Interviewer: The target is a pyrimidine 5-nucleotidase from Mesangiospermae, the large group that holds most flowering plants, and the stretch used may be one domain of it: MTMEYEDGYGQAQSPKYDCLLFDLDDTLYPLSSGIALHCRENIQAYMAEKLGIEKSKVPEMCALLYKHYGTTMAGLRAIGYEFDYDDFHSFVHGRLPYEMLKPDPVLRHLLLSLPIRKMIFTNGDRIHAAKVLSRLGLEDCLRELYVSRL
The starting design is a minibinder of 92 residues: MSFAQYIFIRFLMLTLKNANKETKSPILPFLKKISKNKVLKRIGREVLDELSDDEISPEGREVLKRIFYDDDDDDDDDDDAGFLAVAVIRRR

Predicted complex (target, then binder):
Amino acid sequence: MTMEYEDGYGQAQSPKYDCLLFDLDDTLYPLSSGIALHCRENIQAYMAEKLGIEKSKVPEMCALLYKHYGTTMAGLRAIGYEFDYDDFHSFVHGRLPYEMLKPDPVLRHLLLSLPIRKMIFTNGDRIHAAKVLSRLGLEDCLRELYVSRL
Amino acid sequence: MSFAQYIFIRFLMLTLKNANKETKSPILPFLKKISKNKVLKRIGREVLDELSDDEISPEGREVLKRIFYDDDDDDDDDDDAGFLAVAVIRRR
């Protein structure tokens, strides 16, 4: 979640931010990595294989739940499916091609240069976030993690 | 697109208030990288156009104009910058 205050102009020379909150997926690494596509494919596989949802209905249902609830996981819970949080994330993230993620020295140097608290907010789990940050070479730059458990 | 992207890019530009062509801040390579993305380039232009003369020096503005308004750079089709979405928590 974001919070923003309107600022007067008396503080224009000195930004009045206590923290930068970063999303992880498709934010700290490019869409071209293919990670997000593999996540979506694994979510759809979970819906069919673990939740028993008819394969022909899964792609549309996945998209609609994502659109209306913010994440497909939240949507599935909202309409009454029961499943373990850790089992879901292990299934979805356990076989992602993390090798496609490469160190990003431009982003790393930027993050190290900013003298402000930095946090990650993610809809993924802690294991996925740790793997992404390790592959990007950002573990020591972004140590604070807020995980949405919705 | 995203208000958070606007705010983050503005935050970065404000740290460059006194930049000039000799400045070697890591912020400049990052801004150049994201300027290759069409959406972030447009947001950067909007931020730069809204900065007042009290928020950035004339030389700082010139440096940023070279990044966001210089069409002599070769391609707008490099999308390795990713899709940056930043939420900023602000304290009065």
């Amino acid at each position: 979640m974001t919070m923003e205050y309107e600022d007067g102009y008396g503080q224009a020379q000195s930004p009045k931010y206590d923290c930068l909150l970063f999303d992880l997926d498709d934010t700290l690494y490019p869409l071209s990595s293919g990670i997000a596509l593999h996540c979506r494919e694994n979510i759809q596989a979970y819906m069919a294989e673990k939740l028993g949802i008819e394969k022909s209905k899964v792609p549309e249902m996945c998209a609609l739940l994502y659109k209306h609830y913010g994440t497909t996981m939240a949507g599935l819970r909202a309409i009454g499916y029961e499943f373990d949080y850790d089992d879901f994330h292990s299934f979805v993230h356990g076989r992602l091609p993390y090798e496609m993620l490469k160190p990003d020295p431009v982003l790393r140097h930027l993050l190290l240069s900013l003298p402000i608290r930095k946090m990650i907010f993610t809809n993924g789990d802690r294991i996925h976030a740790a793997k992404v940050l390790s592959r990007l070479g950002l573990e020591d730059c972004l140590r604070e993690l807020y995980v949405s458990r919705l | 697109m995203s208000f958070a992207q606007y705010i983050f890019i503005r935050f970065l530009m404000l740290t460059l208030k006194n930049a000039n062509k000799e400045t070697k801040s890591p912020i400049l390579p990052f801004l150049k990288k994201i300027s290759k993305n069409k959406v972030l380039k447009r947001i950067g232009r909007e931020v730069l156009d809204e900065l007042s003369d009290d928020e950035i020096s004339p030389e700082g503005r010139e440096v940023l104009k070279r990044i966001f308004y210089d069409d002599d750079d070769d391609d707008d089709d490099d999308d390795d910058a990713g899709f940056l979405a930043v939420a900023v928590i602000r304290r009065r």
What is this protein, and where does the binder sit on it?

Designer: It belongs to a family of enzymes that remove phosphate from pyrimidine nucleotides. The site has three parts. One is a strand, Asp18 to Phe22, with the loops on either side of it: Pro15 to Tyr17 before, Asp23 to Pro30 after. Another is a helix presenting Val106, Leu107, His109, Leu110 and Ser113, and the last is the short loop from Leu114 to Ile116. So there is a greasy middle with charged residues around it. Every structure here, and every verdict on binding, comes from computer prediction and not from an experiment.

Interviewer: How does the starting design hold on, according to the model?

Designer: With two helices and a strand. On the binder's helix 1, Phe8 covers the target's Leu20 and Phe22, Phe11 reaches Tyr17, Leu20, Leu114 and Ile116, and Leu12 meets Leu110 and Leu114. On helix 2, Pro26, Ile27 and Phe30 lie along the target's helix, while Lys33 forms a salt bridge with Asp104. Binder residue Ala87, on the strand, pairs backbone to backbone with Leu21.

Interviewer: The first mutant is Gly60→Asp/Gly82→Ala. Position 60 is on helix 4 and position 82 is in the loop before the binder's strand. What happens?

Designer: The pair is computed to be neutral, so the starting design remains the best design so far. Residue 60 has no lasting contact with the target as Gly or as Asp. Gly82 only grazes the target's Pro30, and Ala82 only grazes Thr27. With so little contact gained or lost, a flat result is unsurprising.

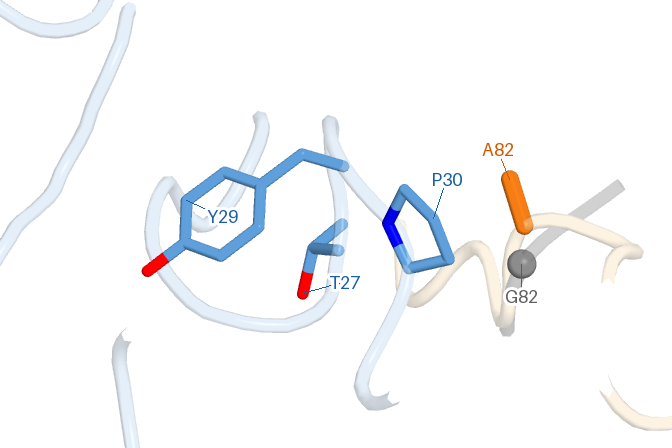
Close-up of Gly82→Ala near the target's Thr27, Tyr29 and Pro30, with the old side chain in gray, the new one in orange and the target's residues in blue. Dashes in these pictures mark polar contacts in a single prediction; the description keeps to bonds found in a majority of the models.

Interviewer: Next, two neighbors on helix 1: Ile7→Met/Phe8→Val.

Designer: This mutant is computed to be strongly unfavorable, and the best design so far is unchanged. Ile7 merely brushes the target's Tyr17, but Phe8 lies against Leu20 and Phe22. The prediction no longer settles on one placement for the binder, so there are no new contacts to compare. Val is smaller than Phe and has no aromatic ring, so it probably fills the space by Phe22 less well, though the mutant doesn't separate the two mutations.

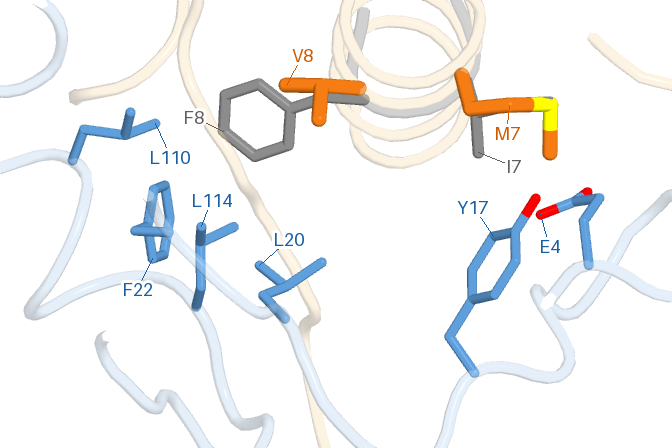
Close-up of Ile7→Met/Phe8→Val, laid onto the earlier design's pose, near the target's Tyr17, Leu20 and Phe22.

Interviewer: Leu12→Met is a single mutation on the same helix. Does Met do the job of Leu?

Designer: Apparently not: it is computed to be strongly unfavorable and isn't kept. Leu12 sits against the target's Leu110 and Leu114, and with Met the predicted placement becomes uncertain. Both side chains are greasy, so polarity can't be the cause. The likelier reason is shape, since Met is longer and more flexible than the branched Leu.

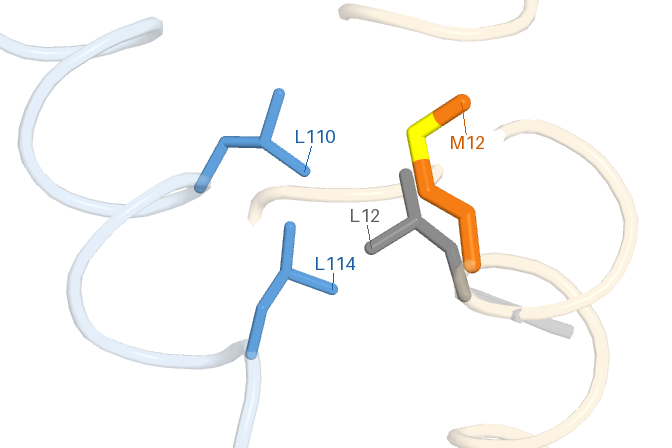
Close-up of Leu12→Met near the target's Leu110 and Leu114.

Interviewer: Lys17→Leu, further along helix 1, swaps a charge for a greasy side chain. How does it fare?

Designer: It is computed to be unfavorable, so Lys17 stays. Neither Lys17 nor Leu17 keeps any lasting contact with the target, which means the interface doesn't explain the loss.

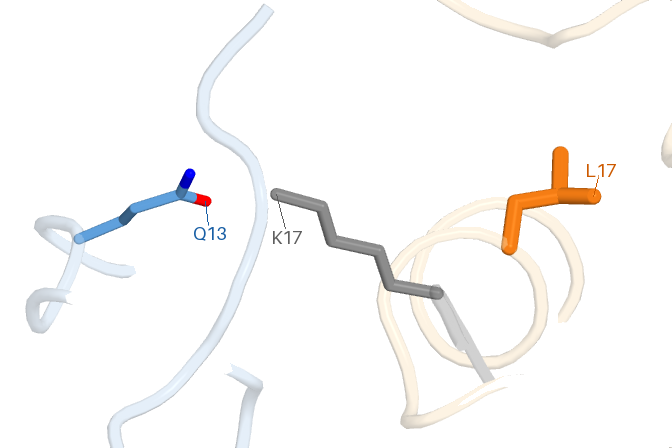
Close-up of Lys17→Leu, with the target's Gln13 drawn.

Interviewer: Now a triple mutant across both helices: Phe11→Leu/Pro26→Val/Pro29→Ile.

Designer: Strongly unfavorable, by the computation, and dropped. Phe11 is in the thick of the site, against Tyr17, Leu20, Leu114 and Ile116. Pro26 rests on His109 and Ser113, and Pro29 just touches Val106. The mutant has no dependable predicted placement. Losing the aromatic ring of Phe11 may well matter, but three mutations arrive together and none can be blamed alone.

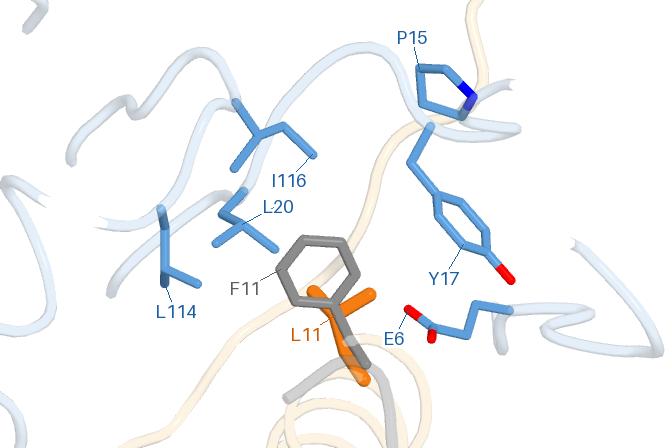
Close-up of Phe11→Leu near the target's Tyr17, Leu20, Leu114 and Ile116.

Interviewer: Lys33→Gln/Ile89→Phe/Arg92→Gln touches helix 2, the strand and the loop after it. What is the verdict?

Designer: It is computed to be strongly unfavorable, and the best design so far stands. Lys33 starts with a salt bridge to the target's Asp104 and a contact with Val106; Gln33 keeps only the contact. Residue 89 grazes Tyr17 and Cys19 as Ile or as Phe, and Gln92 gains a light touch on Asp18. The lost charge pair is the plainest suspect, because Gln is neutral, but that is an inference from a triple mutant.

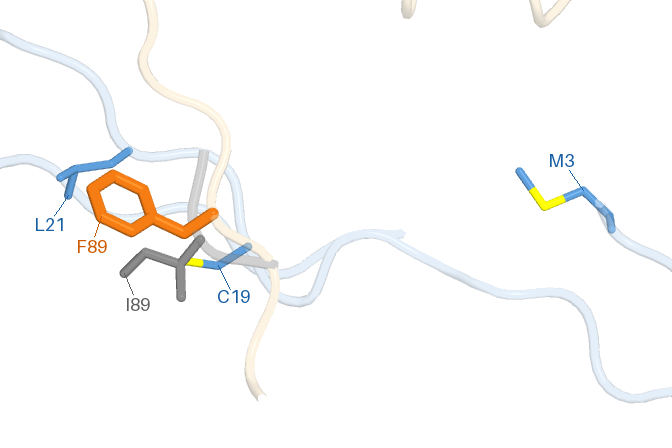
Close-up of Ile89→Phe near the target's Cys19 and Leu21.

Interviewer: Ile89→Phe comes back in different company: Asp73→Glu/Gly82→Ala/Ile89→Phe.

Designer: This time the mutant is computed to be neutral, and nothing is carried forward. Residue 73, in a loop, has no lasting contact with the target before or after. Ala82 lightly touches Thr27 and Pro30, and Phe89 still grazes Tyr17 and Cys19. Since Phe89 is tolerated here, it is less likely to be what sinks the previous mutant.

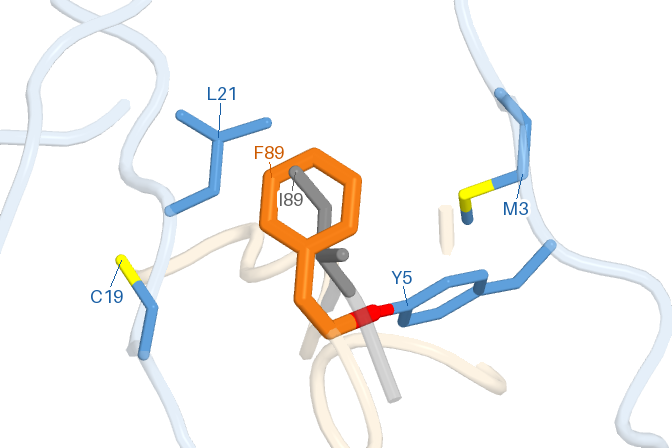
Close-up of Ile89→Phe near the target's Cys19 and Leu21, in the mutant that also carries Asp73→Glu and Gly82→Ala.

Interviewer: Leu14→Glu/Asp80→Ser/Ala85→Asn puts polar side chains on helix 1 and in the loop before the strand. Does the site accept them?

Designer: Yes, the mutant is computed to be favorable and becomes the best design so far. Leu14 has no lasting contact, whereas Glu14 forms a salt bridge with the target's Lys16 and a hydrogen bond to Tyr17. Ala85 only grazes Phe22 and Thr27; Asn85 hydrogen-bonds with Asp23, partly backbone to backbone, and its backbone also bonds to Thr27. Ser80 trades a glancing touch on Ser32 for one on Pro30. The binder shifts a little, and Ile89 now rests on Cys19. Opposite charges at Glu14 and Lys16 probably help, but the three mutations aren't tested apart.

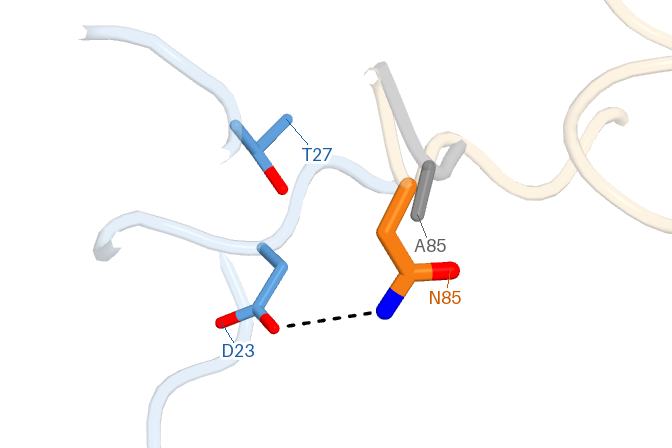
Close-up of Ala85→Asn near the target's Asp23 and Thr27.

Interviewer: With those three in place, Leu84→Gln changes the loop residue next door.

Designer: That single mutation is computed to be favorable, so Gln84 is kept. Leu84 merely skims Asp26 and Thr27. Gln84 lies against Asp26 and pairs with it backbone to backbone, a bond that Phe83 gives up. Elsewhere Phe8 regains contact with Phe22, and Ala81 settles on Leu28 and Tyr29. A polar side chain likely suits the acidic Asp26 better than a greasy one.

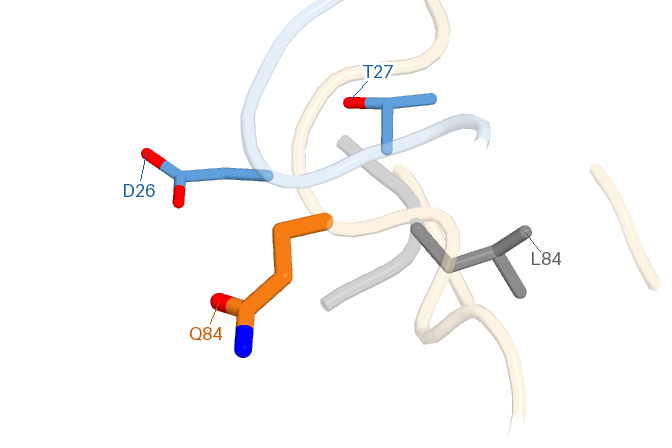
Close-up of Leu84→Gln near the target's Asp26 and Thr27.

Interviewer: Ala81→Ile/Ala87→Gln enlarges one loop residue and one strand residue. What follows?

Designer: The result is computed to be unfavorable, and both Ala residues stay. Ala81 sits on the target's Leu28 and Tyr29, but Ile81 holds neither. Gln87 keeps the backbone pairing with Leu21 and also leans on its side chain, and Arg91 gains a contact with Lys16. Ile is perhaps too bulky for the place Ala81 occupies, though the mutant doesn't isolate it.

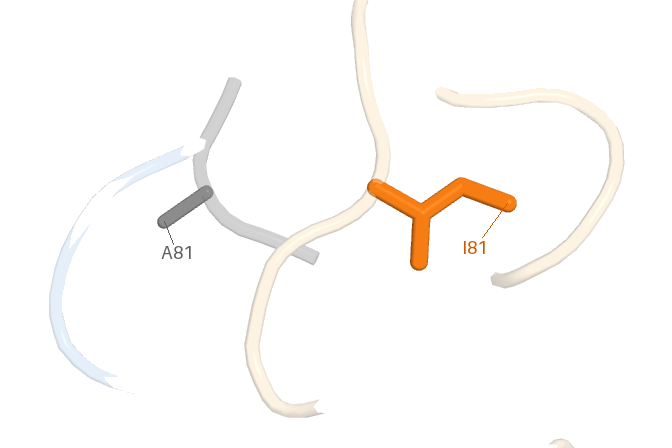
Close-up of Ala81→Ile, with the old binder laid onto the new pose and no target residue near enough to be drawn.

Interviewer: Pro26→Ala/Gly82→Ala returns to two positions already seen, now in the newer design.

Designer: Here the pair is computed to be favorable, and it becomes the best design so far. Pro26 touches His109, Leu110 and Ser113; Ala26 keeps the first two. Gly82 only grazes Thr27, while Ala82 pairs backbone to backbone with Thr27 and Tyr29 and rests on Leu31. Ile27 gains Leu114, and Phe8 loses Leu20. The extra backbone hydrogen bonds probably contribute, but Ala82 is neutral in both earlier mutants that carry it, so its effect may depend on the surroundings or on Ala26.

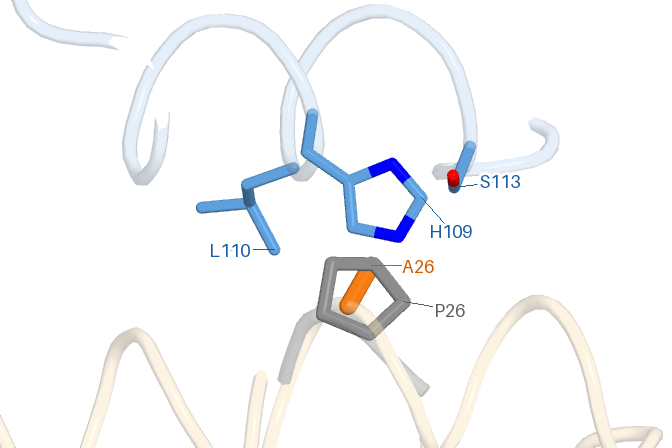
Close-up of Pro26→Ala near the target's His109, Leu110 and Ser113.

Interviewer: Asp79→Ser/Val86→Ile: one loop residue and one strand residue, both modest changes.

Designer: Computed to be neutral, so neither is adopted. Asp79 brushes Pro30 and Ser32, and Ser79 brushes only Pro30. Val86 sits on the target's Phe22; Ile86 does too and adds Thr27. Ile is just slightly larger than Val and equally greasy, which fits a small effect.

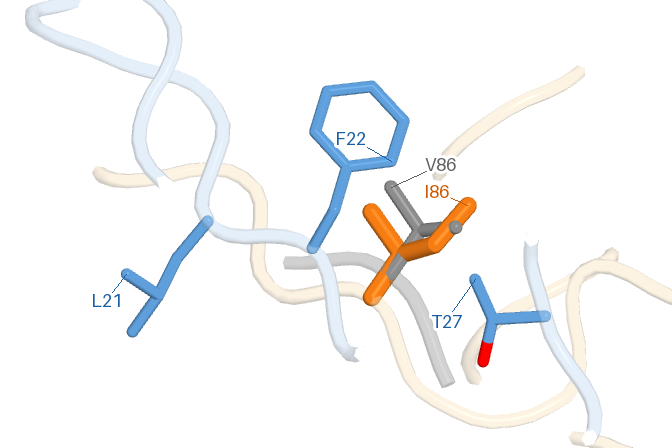
Close-up of Val86→Ile near the target's Phe22 and Thr27.

Interviewer: Phe83→Ala/Arg90→Lys trims a loop aromatic and swaps one positive charge for another. How does that go?

Designer: Badly: it is computed to be strongly unfavorable, and the best design so far is untouched. Phe83 lies against Phe22 and Leu107 and pairs through its backbone with Thr27. Arg90 lies along Tyr17, despite having the like-charged Lys16 nearby. In the mutant the binder takes a different pose, and neither new residue holds the target. Loss of the large aromatic side chain at 83 is the likelier cause, but Arg90→Lys can't be cleared.

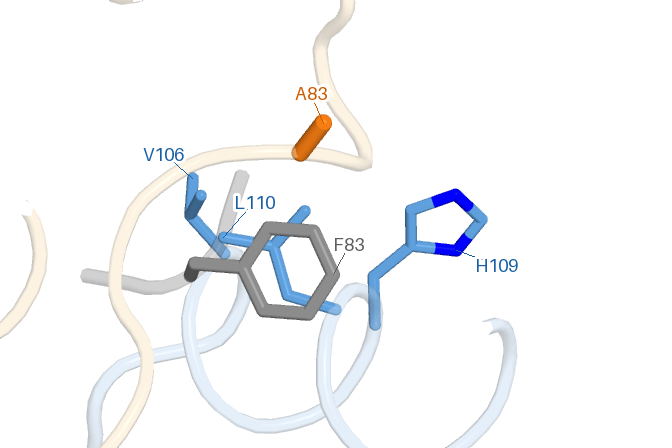
Close-up of Phe83→Ala, with the old binder laid onto the new pose, near the target's Val106, His109 and Leu110.

Interviewer: Ala26→Leu/Ser80→Leu adds greasy bulk at two places.

Designer: This is computed to be strongly unfavorable, so Ala26 and Ser80 remain. Leu26 touches His109 and Ser113 but loses Leu110, and on the same helix Phe30 loses Leu107. Leu80 still only grazes the target, at Tyr29, Pro30 and Leu31. A side chain as big as Leu may crowd the space between the two helices, although Leu80 could share the blame.

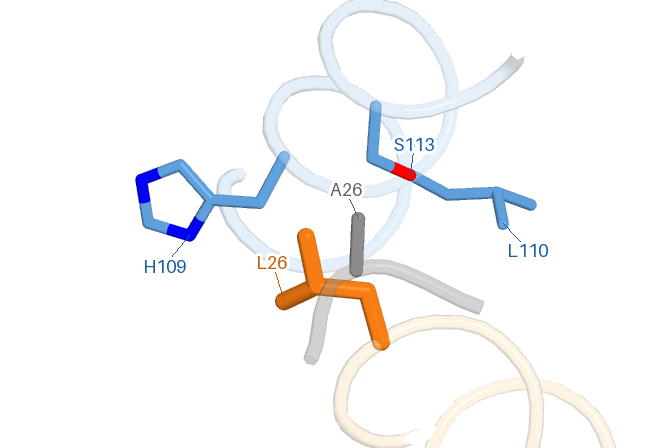
Close-up of Ala26→Leu near the target's His109, Leu110 and Ser113.

Interviewer: Val88→Trp puts the largest side chain on the binder's strand. Does it find more to hold?

Designer: No, it is computed to be unfavorable, and Val88 stays. Residue 88 rests on Tyr17 and Leu20 either way. The losses are elsewhere: Phe11 lets go of Leu20, Glu14 loses its hydrogen bond to Tyr17, and the side chain of Thr23 loses its bond to the backbone of Ser113. Trp's size probably disturbs the neighbors.

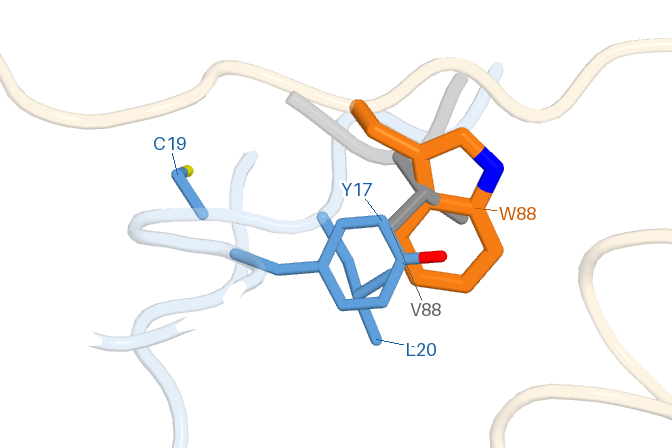
Close-up of Val88→Trp near the target's Tyr17, Cys19 and Leu20.

Interviewer: Asn20→Ser/Arg91→His removes an Arg from the edge of the site. Is it missed?

Designer: Surprisingly little: the mutant is computed to be neutral, and the best design so far doesn't change. Asn20 and Ser20 have no lasting contact. Arg91 forms a salt bridge with Asp18, its side chain bonds to the backbone of Tyr17, and its own backbone pairs with that of Lys16. His91 keeps the pairing with Lys16 and still touches Tyr17 and Asp18, but the salt bridge is gone. The contacts alone don't say why that costs nothing.

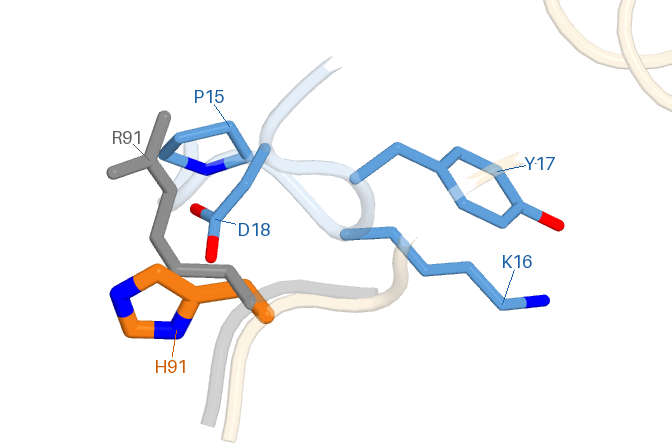
Close-up of Arg91→His near the target's Pro15, Lys16, Tyr17 and Asp18.

Interviewer: And Glu14→Gln/Ala81→Leu/Asn85→Ile?

Designer: It is computed to be strongly unfavorable and is rejected. Gln14 has neither the salt bridge with Lys16 nor the bond to Tyr17. Leu81 loses Leu28 and Tyr29, as Ile81 does. Ile85 gives up the hydrogen bonds to Asp23 and Thr27 and only grazes Thr27. The binder shifts, and Ala82 loses its backbone bonds, while Val88 gains one with Leu21. A greasy Ile can't replace the side-chain hydrogen bonding of Asn, which may be part of the cause, but the three mutations come together.

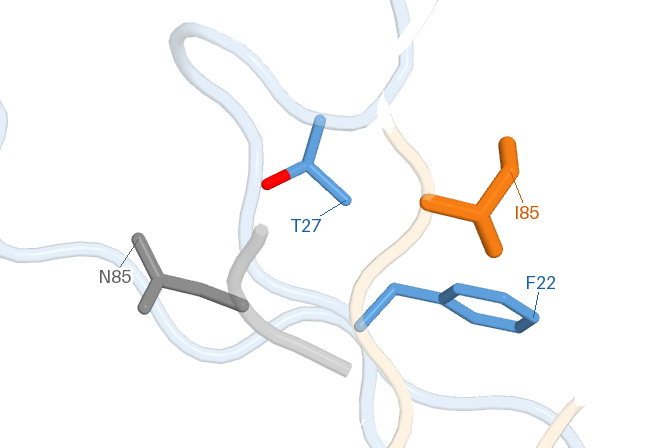
Close-up of Asn85→Ile, with the old binder laid onto the new pose, near the target's Phe22 and Thr27.

Interviewer: Which design comes out on top, and how far is it from the start?

Designer: The best is the one that gains Pro26→Ala/Gly82→Ala on top of Leu14→Glu/Asp80→Ser/Ala85→Asn and Leu84→Gln. Against the starting design it is computed to be strongly favorable, with a confidently predicted interface. Its sequence is: MSFAQYIFIRFLMETLKNANKETKSAILPFLKKISKNKVLKRIGREVLDELSDDEISPEGREVLKRIFYDDDDDDDDDDSAAFQNVAVIRRR

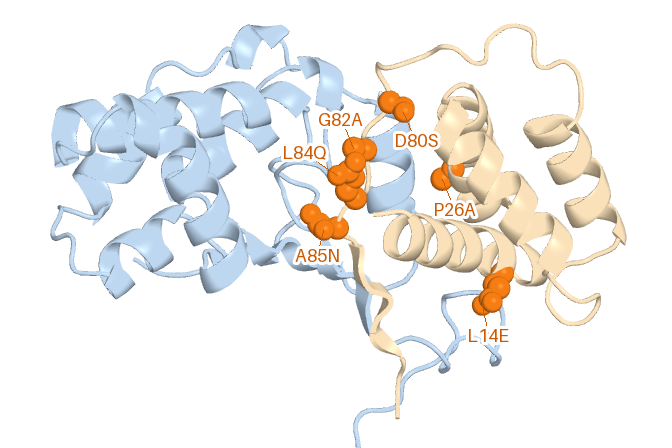
The whole complex, with the target in pale blue, the binder in pale orange and the side chains that differ from the start as orange spheres.

Interviewer: What does this target want from a binder?

Designer: The predictions favor a greasy core with polar residues around it. In the core, Phe8, Phe11, Leu12, Ile27, Phe30 and Phe83 cover Leu20, Phe22, Leu107, Leu110 and Leu114. Leu12 has the clearest support, since even Met is strongly unfavorable there by itself. Smaller replacements for Phe8, Phe11 and Phe83 appear only in failing mutants, always with other mutations.

Around the core, the predictions favor matching the target's charges: an acid at 14 for Lys16, and probably Lys33 for Asp104. In the loop they favor polar residues beside the target's acids, with Gln84 at Asp26, supported on its own, and Asn85 at Asp23. The loop and strand also pair with the target's backbone from Asp18 to Tyr29, so their course is worth preserving.

What to avoid is bulk in tight places. Trp at 88 is unfavorable by itself. Ala looks best at 26 and 81, where every larger branched residue tried belongs to a failing mutant, though never alone. Lys17 is also better kept, for reasons the contacts don't show. Changes at 20, 60, 73, 79, 86, 89 and 91 can be neutral, so they offer freedom more than gain.